Shaping a minibinder against a VOC family protein

The target is a member of the vicinal oxygen chelate (VOC) protein family, and the sequence used here may be one domain of it. Its binding site combines strands with neighbouring loops and the C-terminal tail.

Target sequence: MIQGFSHIQLVVRDVAASAAFYRTVLGMDDLTSGVLDSGPYAALRHPAAGFVVGLQTAAADDPSGTATPGVEHLSFAVTDLVALERLRADLAAEGFAVGEIFEEAVSHNVRLTDPDGLTVELTAPKPLSRPA

Starting design, a helical minibinder of 75 residues: SKRARAKKAVMQIATYFDLSADGELVNAIVDIAEEYGLDVPENIDEIAKMIYLHEKEGLSIEEFAEIYKSVIESR

All structures and binding effects described here are predicted by computation, and none is measured in a laboratory. Each step mutates the working design, the best variant so far, and is compared with it.

What happens with F17I and V26L? Binder Phe17, in helix 1, lies against target Leu128 through Pro131 and hydrogen-bonds to Arg130 through its backbone, while Val26, in helix 2, grazes target Ser33. The pair ranks far worse, and no reliable bound arrangement emerges. Isoleucine may cover the tail less well than a flat ring, though either mutation could be responsible.

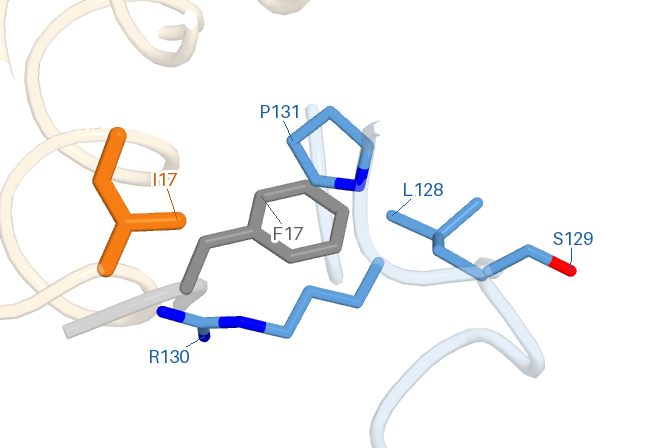
F17I is overlaid on the earlier pose beside target Leu128 to Pro131, with the old side chain gray, the new one orange and target residues blue. Dashes in these pictures mark polar contacts in a single prediction; only those that persist from model to model count as bonds in the text.

How does F17D fare alone, replacing that same ring against the tail? It is predicted to be severely damaging. The binder cannot be placed with confidence, probably because a small, charged side chain is a poor substitute on the nonpolar surfaces of target Leu128 and Pro131.

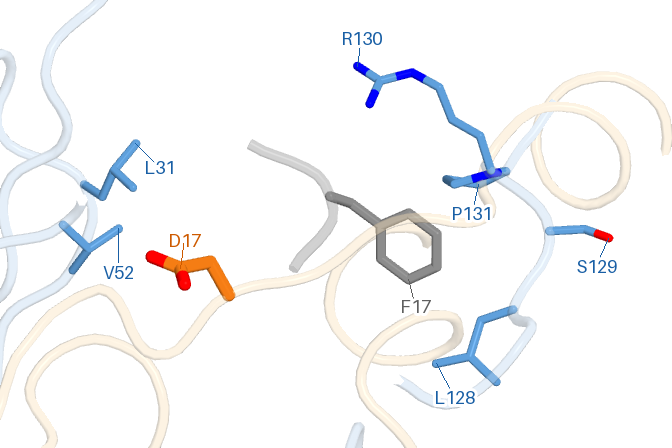
F17D is overlaid on the earlier pose with target Leu31, Val52 and Leu128 to Pro131.

What does M11Y do in helix 1, where methionine rests on target Thr32, Leu36 and Tyr41? Predicted affinity falls. The new contacts are uncertain, but a rigid ring may fit this patch less readily than a flexible chain.

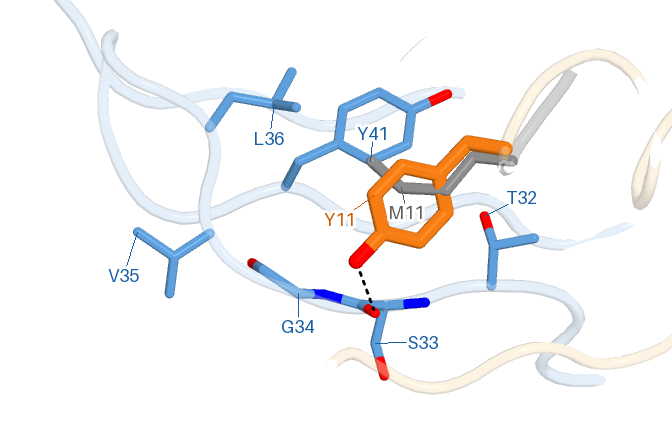
M11Y appears with target Thr32 to Leu36 and Tyr41.

What follows from I13V with S20D? Binder Ile13, in helix 1, touches target Val106, and Ser20, in the following loop, skims target Asp30 and Leu31. The combination is expected to hurt greatly and yields no dependable pose. Reduced nonpolar contact and repulsion from Asp30 are both possible causes.

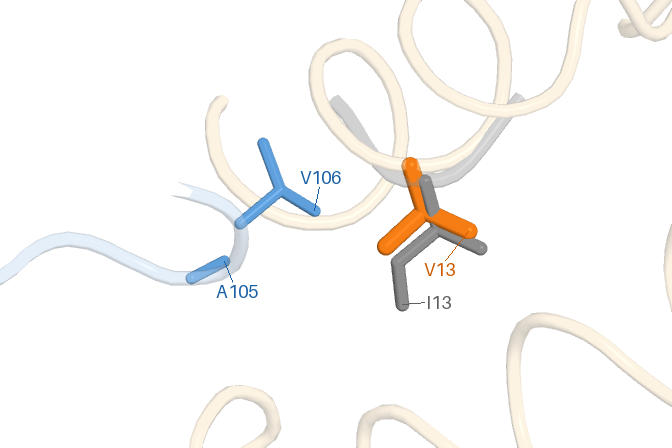
I13V is shown beside target Ala105 and Val106.

How do V26N and Y52W compare, given that the valine only brushes target Ser33 and the tyrosine, in helix 3, leans on target Pro131? This variant ranks worse. Its placement is too uncertain for contacts to explain why.

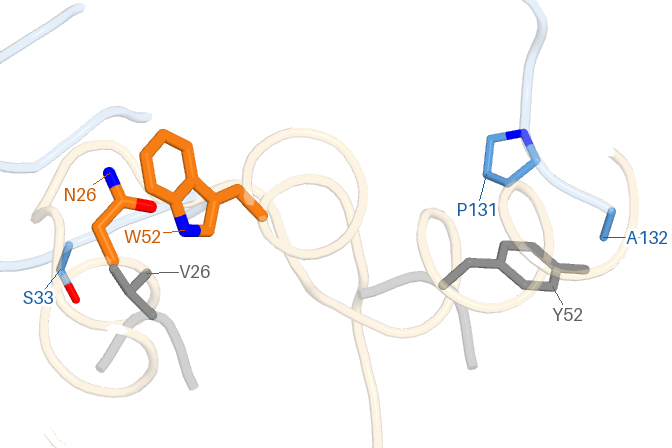
Y52W and V26N are overlaid on the earlier pose near target Ser33, Pro131 and Ala132.

What if Y52D alone replaces the ring on target Pro131? The mutation is predicted to be tolerated, ranking about the same, and is not kept. Binder Asp52 just reaches target Arg130, binder Lys49 moves onto Pro131, and binder Ile13 leaves target Val106. The lysine may compensate for the missing ring.

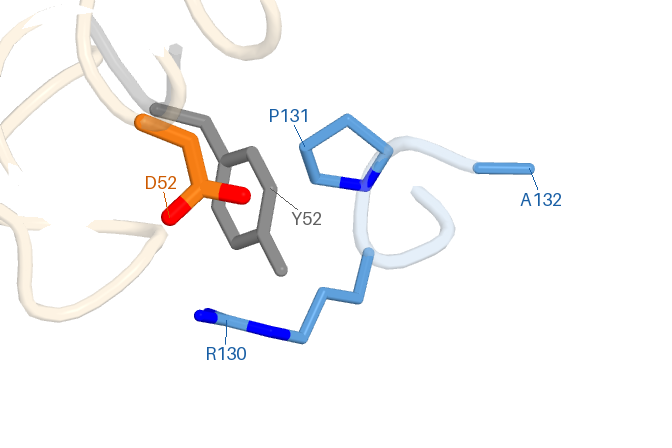
Y52D appears with target Arg130, Pro131 and Ala132.

What comes of A4N with Y16T, both in helix 1? Binder Ala4 grazes target Leu36 and Asp37. Binder Tyr16 contacts target Val106, Pro125 and Leu128 and hydrogen-bonds to the backbone of Lys126 and Leu128. The pair is predicted to be damaging, with no trustworthy pose. Threonine is plausibly too short to reach that backbone, although its effect is not isolated.

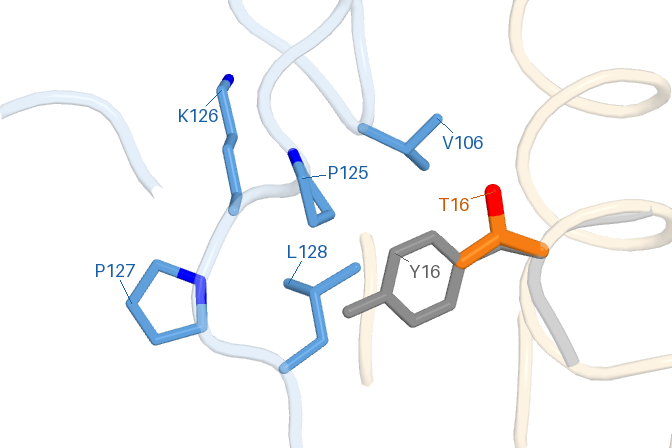
Y16T is shown with target Val106 and Pro125 to Leu128.

What about A4D with Y52N, replacing the alanine near target Leu36 and Asp37 and the tyrosine on target Pro131? Predicted affinity rises, and both mutations enter the working design. Binder Asp4 settles against Leu36 and Asp37 and hydrogen-bonds to the Asp37 backbone, which may outweigh the closeness of two negative charges. Binder Asn52 has no steady partner. Elsewhere, binder Pro41 and Lys49 meet target Ala105 and Pro131 respectively, while binder Lys8 loses its salt bridge to target Glu104 and binder Ile13 leaves Val106. Neither mutation can take sole credit.

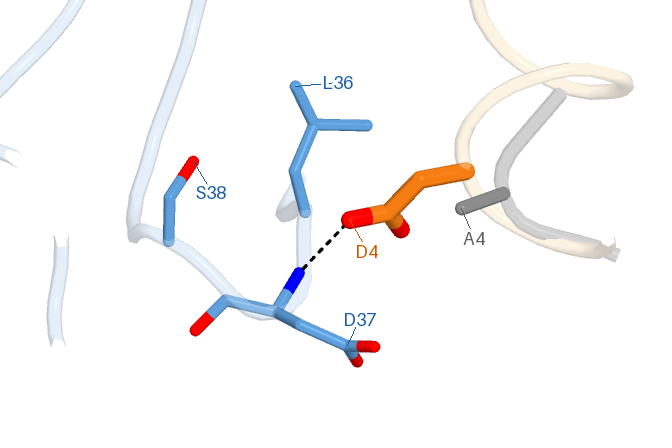
A4D appears beside target Leu36, Asp37 and Ser38.

Where do M11E and G23E lead? Binder Met11 now touches target Thr32 and Tyr41, and Gly23, in helix 2, hydrogen-bonds through its backbone to target Ser33. Together they are expected to hurt. Both positions keep their partners, with Glu11 adding a hydrogen bond to Thr32 and Glu23 touching target Gly34, while binder Lys49 leaves Pro131. Partly burying a charge may cost more than the added contacts repay.

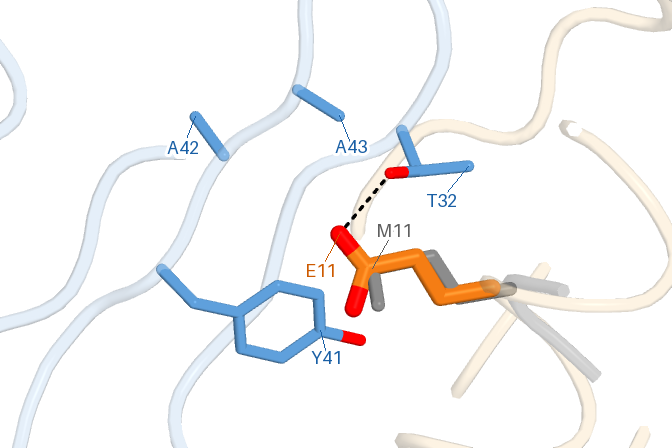
M11E is shown with target Thr32, Tyr41, Ala42 and Ala43.

What is the effect of D4N with F17I, changing the aspartate on target Leu36 and Asp37 and the ring along the tail? The variant ranks far worse and has no convincing bound position. Given the result for F17D alone, losing the ring is the likelier cause, though D4N may contribute.

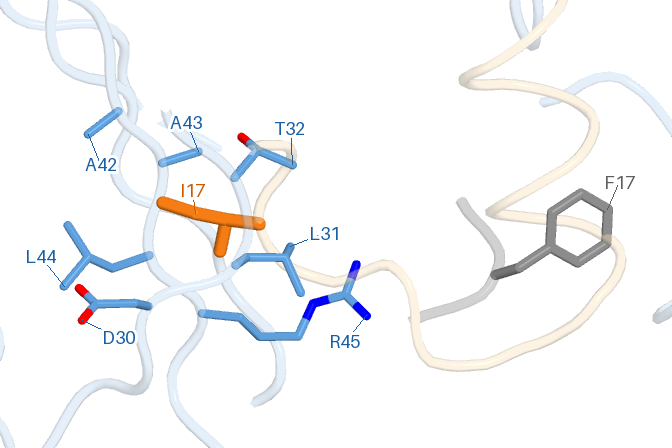
F17I is overlaid on the earlier pose, with target Asp30 to Thr32 and Ala42 to Arg45 drawn.

How does the design respond to A9L and Q12K in helix 1? Binder Ala9 skims target Ala105, while Gln12 lies against target Glu104 and hydrogen-bonds to it and to the Ala105 backbone. Predicted affinity falls sharply. Leu9 still makes little contact, and Lys12 trades the glutamine's interactions for a salt bridge with Glu104. Binder Ile44 replaces Pro41 on Ala105, and binder Asn52 reaches Pro131. A salt bridge may be worth less here than well-placed hydrogen bonds, or the larger leucine may disturb the binder's fold.

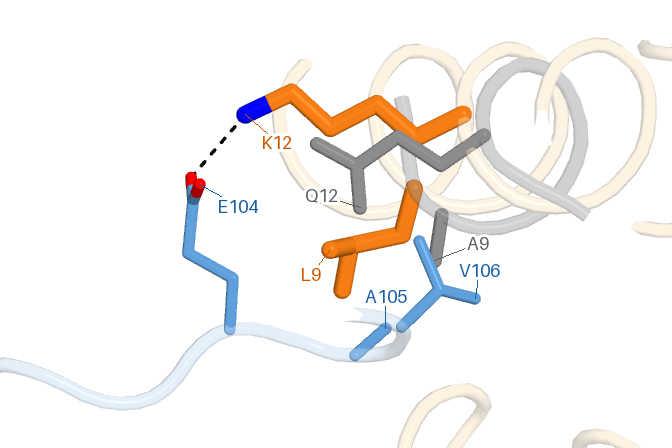
Q12K and A9L appear with target Glu104, Ala105 and Val106.

What results from Y16R with I44V? The tyrosine spans target Val106, Pro125 and Leu128 and bonds to the tail's backbone, and binder Ile44, in helix 3, touches Leu128. The pair is predicted to be advantageous and is carried forward. Arg16 retains contact with Val106 and the hydrogen bond to the target Lys126 backbone, while Val44 touches both Ala105 and Leu128. Binder Asn52 takes over from Lys49 on Pro131 and, like binder Lys56, hydrogen-bonds to the target Ala132 backbone. Binder Gln12 loses its bond to Ala105. Arginine, unlike threonine, seems long enough to stand in for tyrosine, but the gain could come from either mutation.

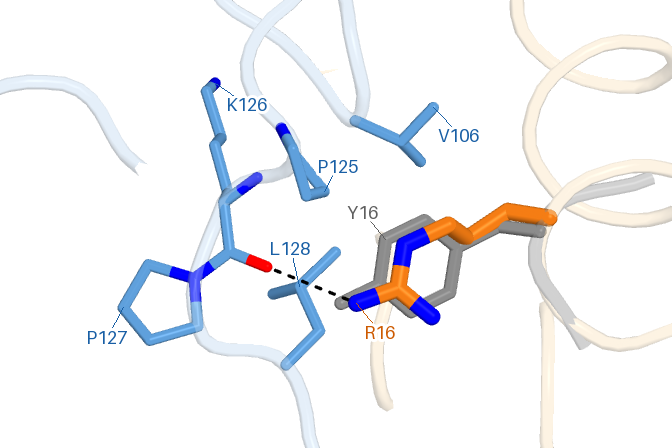
Y16R is shown with target Val106 and Pro125 to Leu128.

What do K2E and D18G change? Binder Lys2, in helix 1, has no lasting target contact, whereas loop residue Asp18 forms a salt bridge with target Arg45. The ranking hardly moves, so the working design stays. Glu2 also lacks a partner and Gly18 only grazes target Leu31 and Arg45, while binder Arg16 gains contact with Leu128 and a bond to the Val106 backbone. Either the bridge contributes little or these gains may offset it.

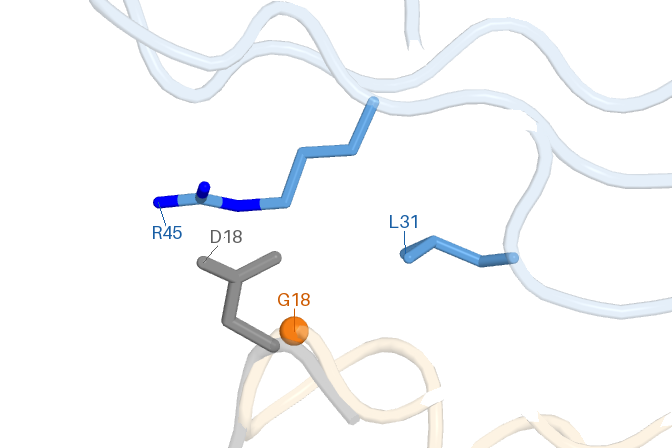
D18G appears beside target Leu31 and Arg45.

What does D45E do in helix 3, where the aspartate scarcely reaches target Leu128 and Ser129? It is expected to help and joins the working design. Glu45 lies against both residues and hydrogen-bonds to the side chain and backbone of Ser129. Since the charge is unchanged, the reach of one extra methylene group is the likely reason.

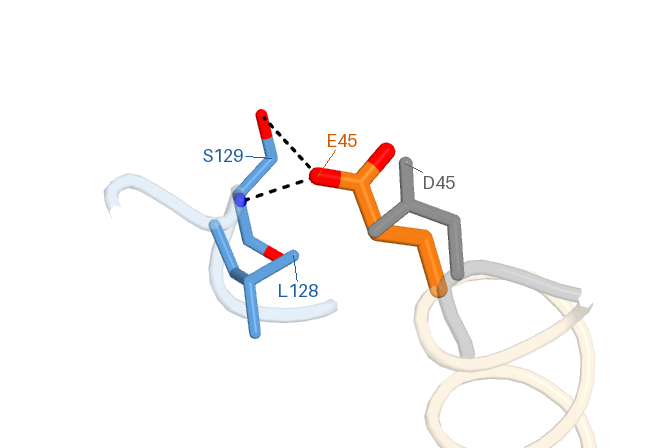
D45E is shown with target Leu128 and Ser129.

How does T15V fare in helix 1, where threonine sits on target Leu31 and Val52? Predicted affinity holds about level, and the mutation is not adopted. Valine keeps both contacts, suggesting that shape matters more here than the hydroxyl. Binder Ala21 gains a hydrogen bond from its backbone to target Thr32, while binder Gly23 loses its backbone pairing with Ser33.

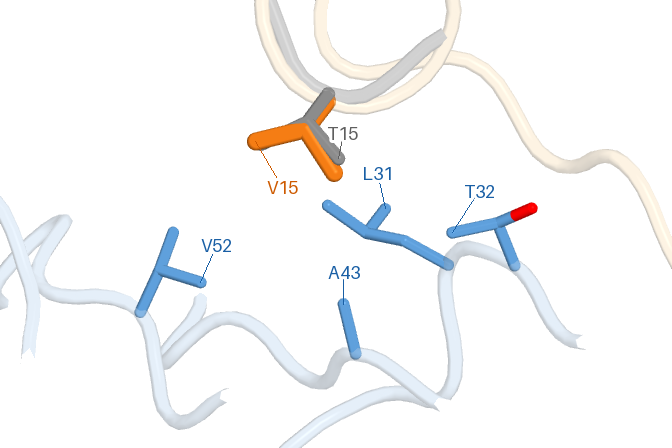
T15V appears among target Leu31, Thr32, Ala43 and Val52.

And S20K, at the loop serine that skims target Asp30 and Leu31? It is predicted to be tolerated but brings no clear gain and is set aside. Lysine stays just as peripheral, apparently without pairing its charge with Asp30.

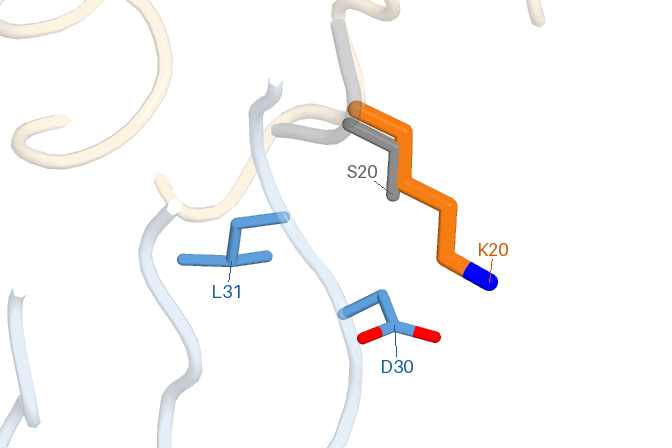
S20K is shown beside target Asp30 and Leu31.

What happens when F17L accompanies G23Y, replacing the ring along the tail and the glycine paired with target Ser33? The variant ranks worse. Leu17 holds on to target Leu128 and Arg130 but loses Ser129 and Pro131, while Tyr23 still bonds to Ser33 and also touches target Gly34. Binder Glu45 loses its packing on Ser129 and its bond to that backbone, although binder Ile13 and Lys49 regain Val106 and Pro131. Thinner coverage of the tail would fit the other Phe17 variants, but G23Y may share the blame.

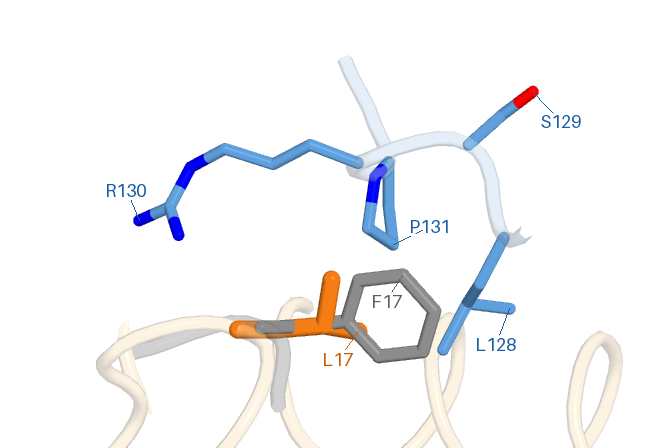
F17L appears with target Leu128 to Pro131.

The best design overall carries A4D, Y16R, I44V, D45E and Y52N. It ranks far better than the start, and its interface is predicted with confidence.

Final sequence: SKRDRAKKAVMQIATRFDLSADGELVNAIVDIAEEYGLDVPENVEEIAKMINLHEKEGLSIEEFAEIYKSVIESR

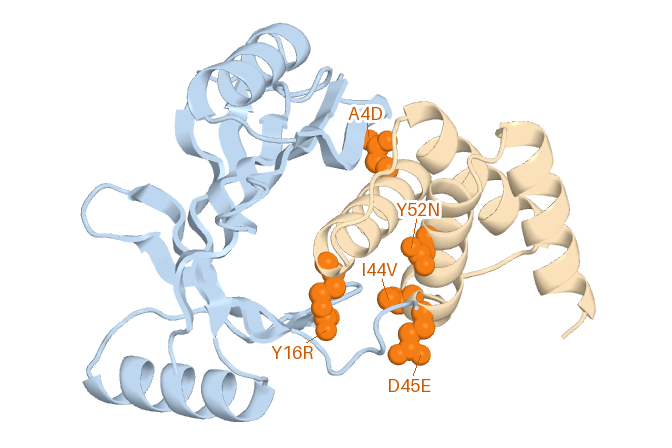
The whole final complex shows the target in pale blue and the binder in pale orange, with side chains that differ from the start as orange spheres.

The predictions favor a binder that holds both the target's strands and its tail. Along the tail, they favor phenylalanine at binder position 17, a long hydrogen-bond donor at 16 and glutamate at 45, supported by Val44, Ala48, Asn52 and Lys56. Across the strands, they favor flexible, nonpolar methionine at 11, glutamine at 12 facing target Glu104, and a small branched side chain at 15, with the backbones of binder Ala21 and Gly23 pairing along target Leu31 to Ser33. Binder Asp4 adds contact with the target's Leu36 and Asp37 loop.

Binder positions 2, 18, 20 and 52 accept at least some changes. The clearest thing to avoid is replacing Phe17, followed by putting a ring at 11. Paired mutations also caution, less conclusively, against a charge at 11 or 12, a shorter side chain at 13 or 16, and bulk at 23.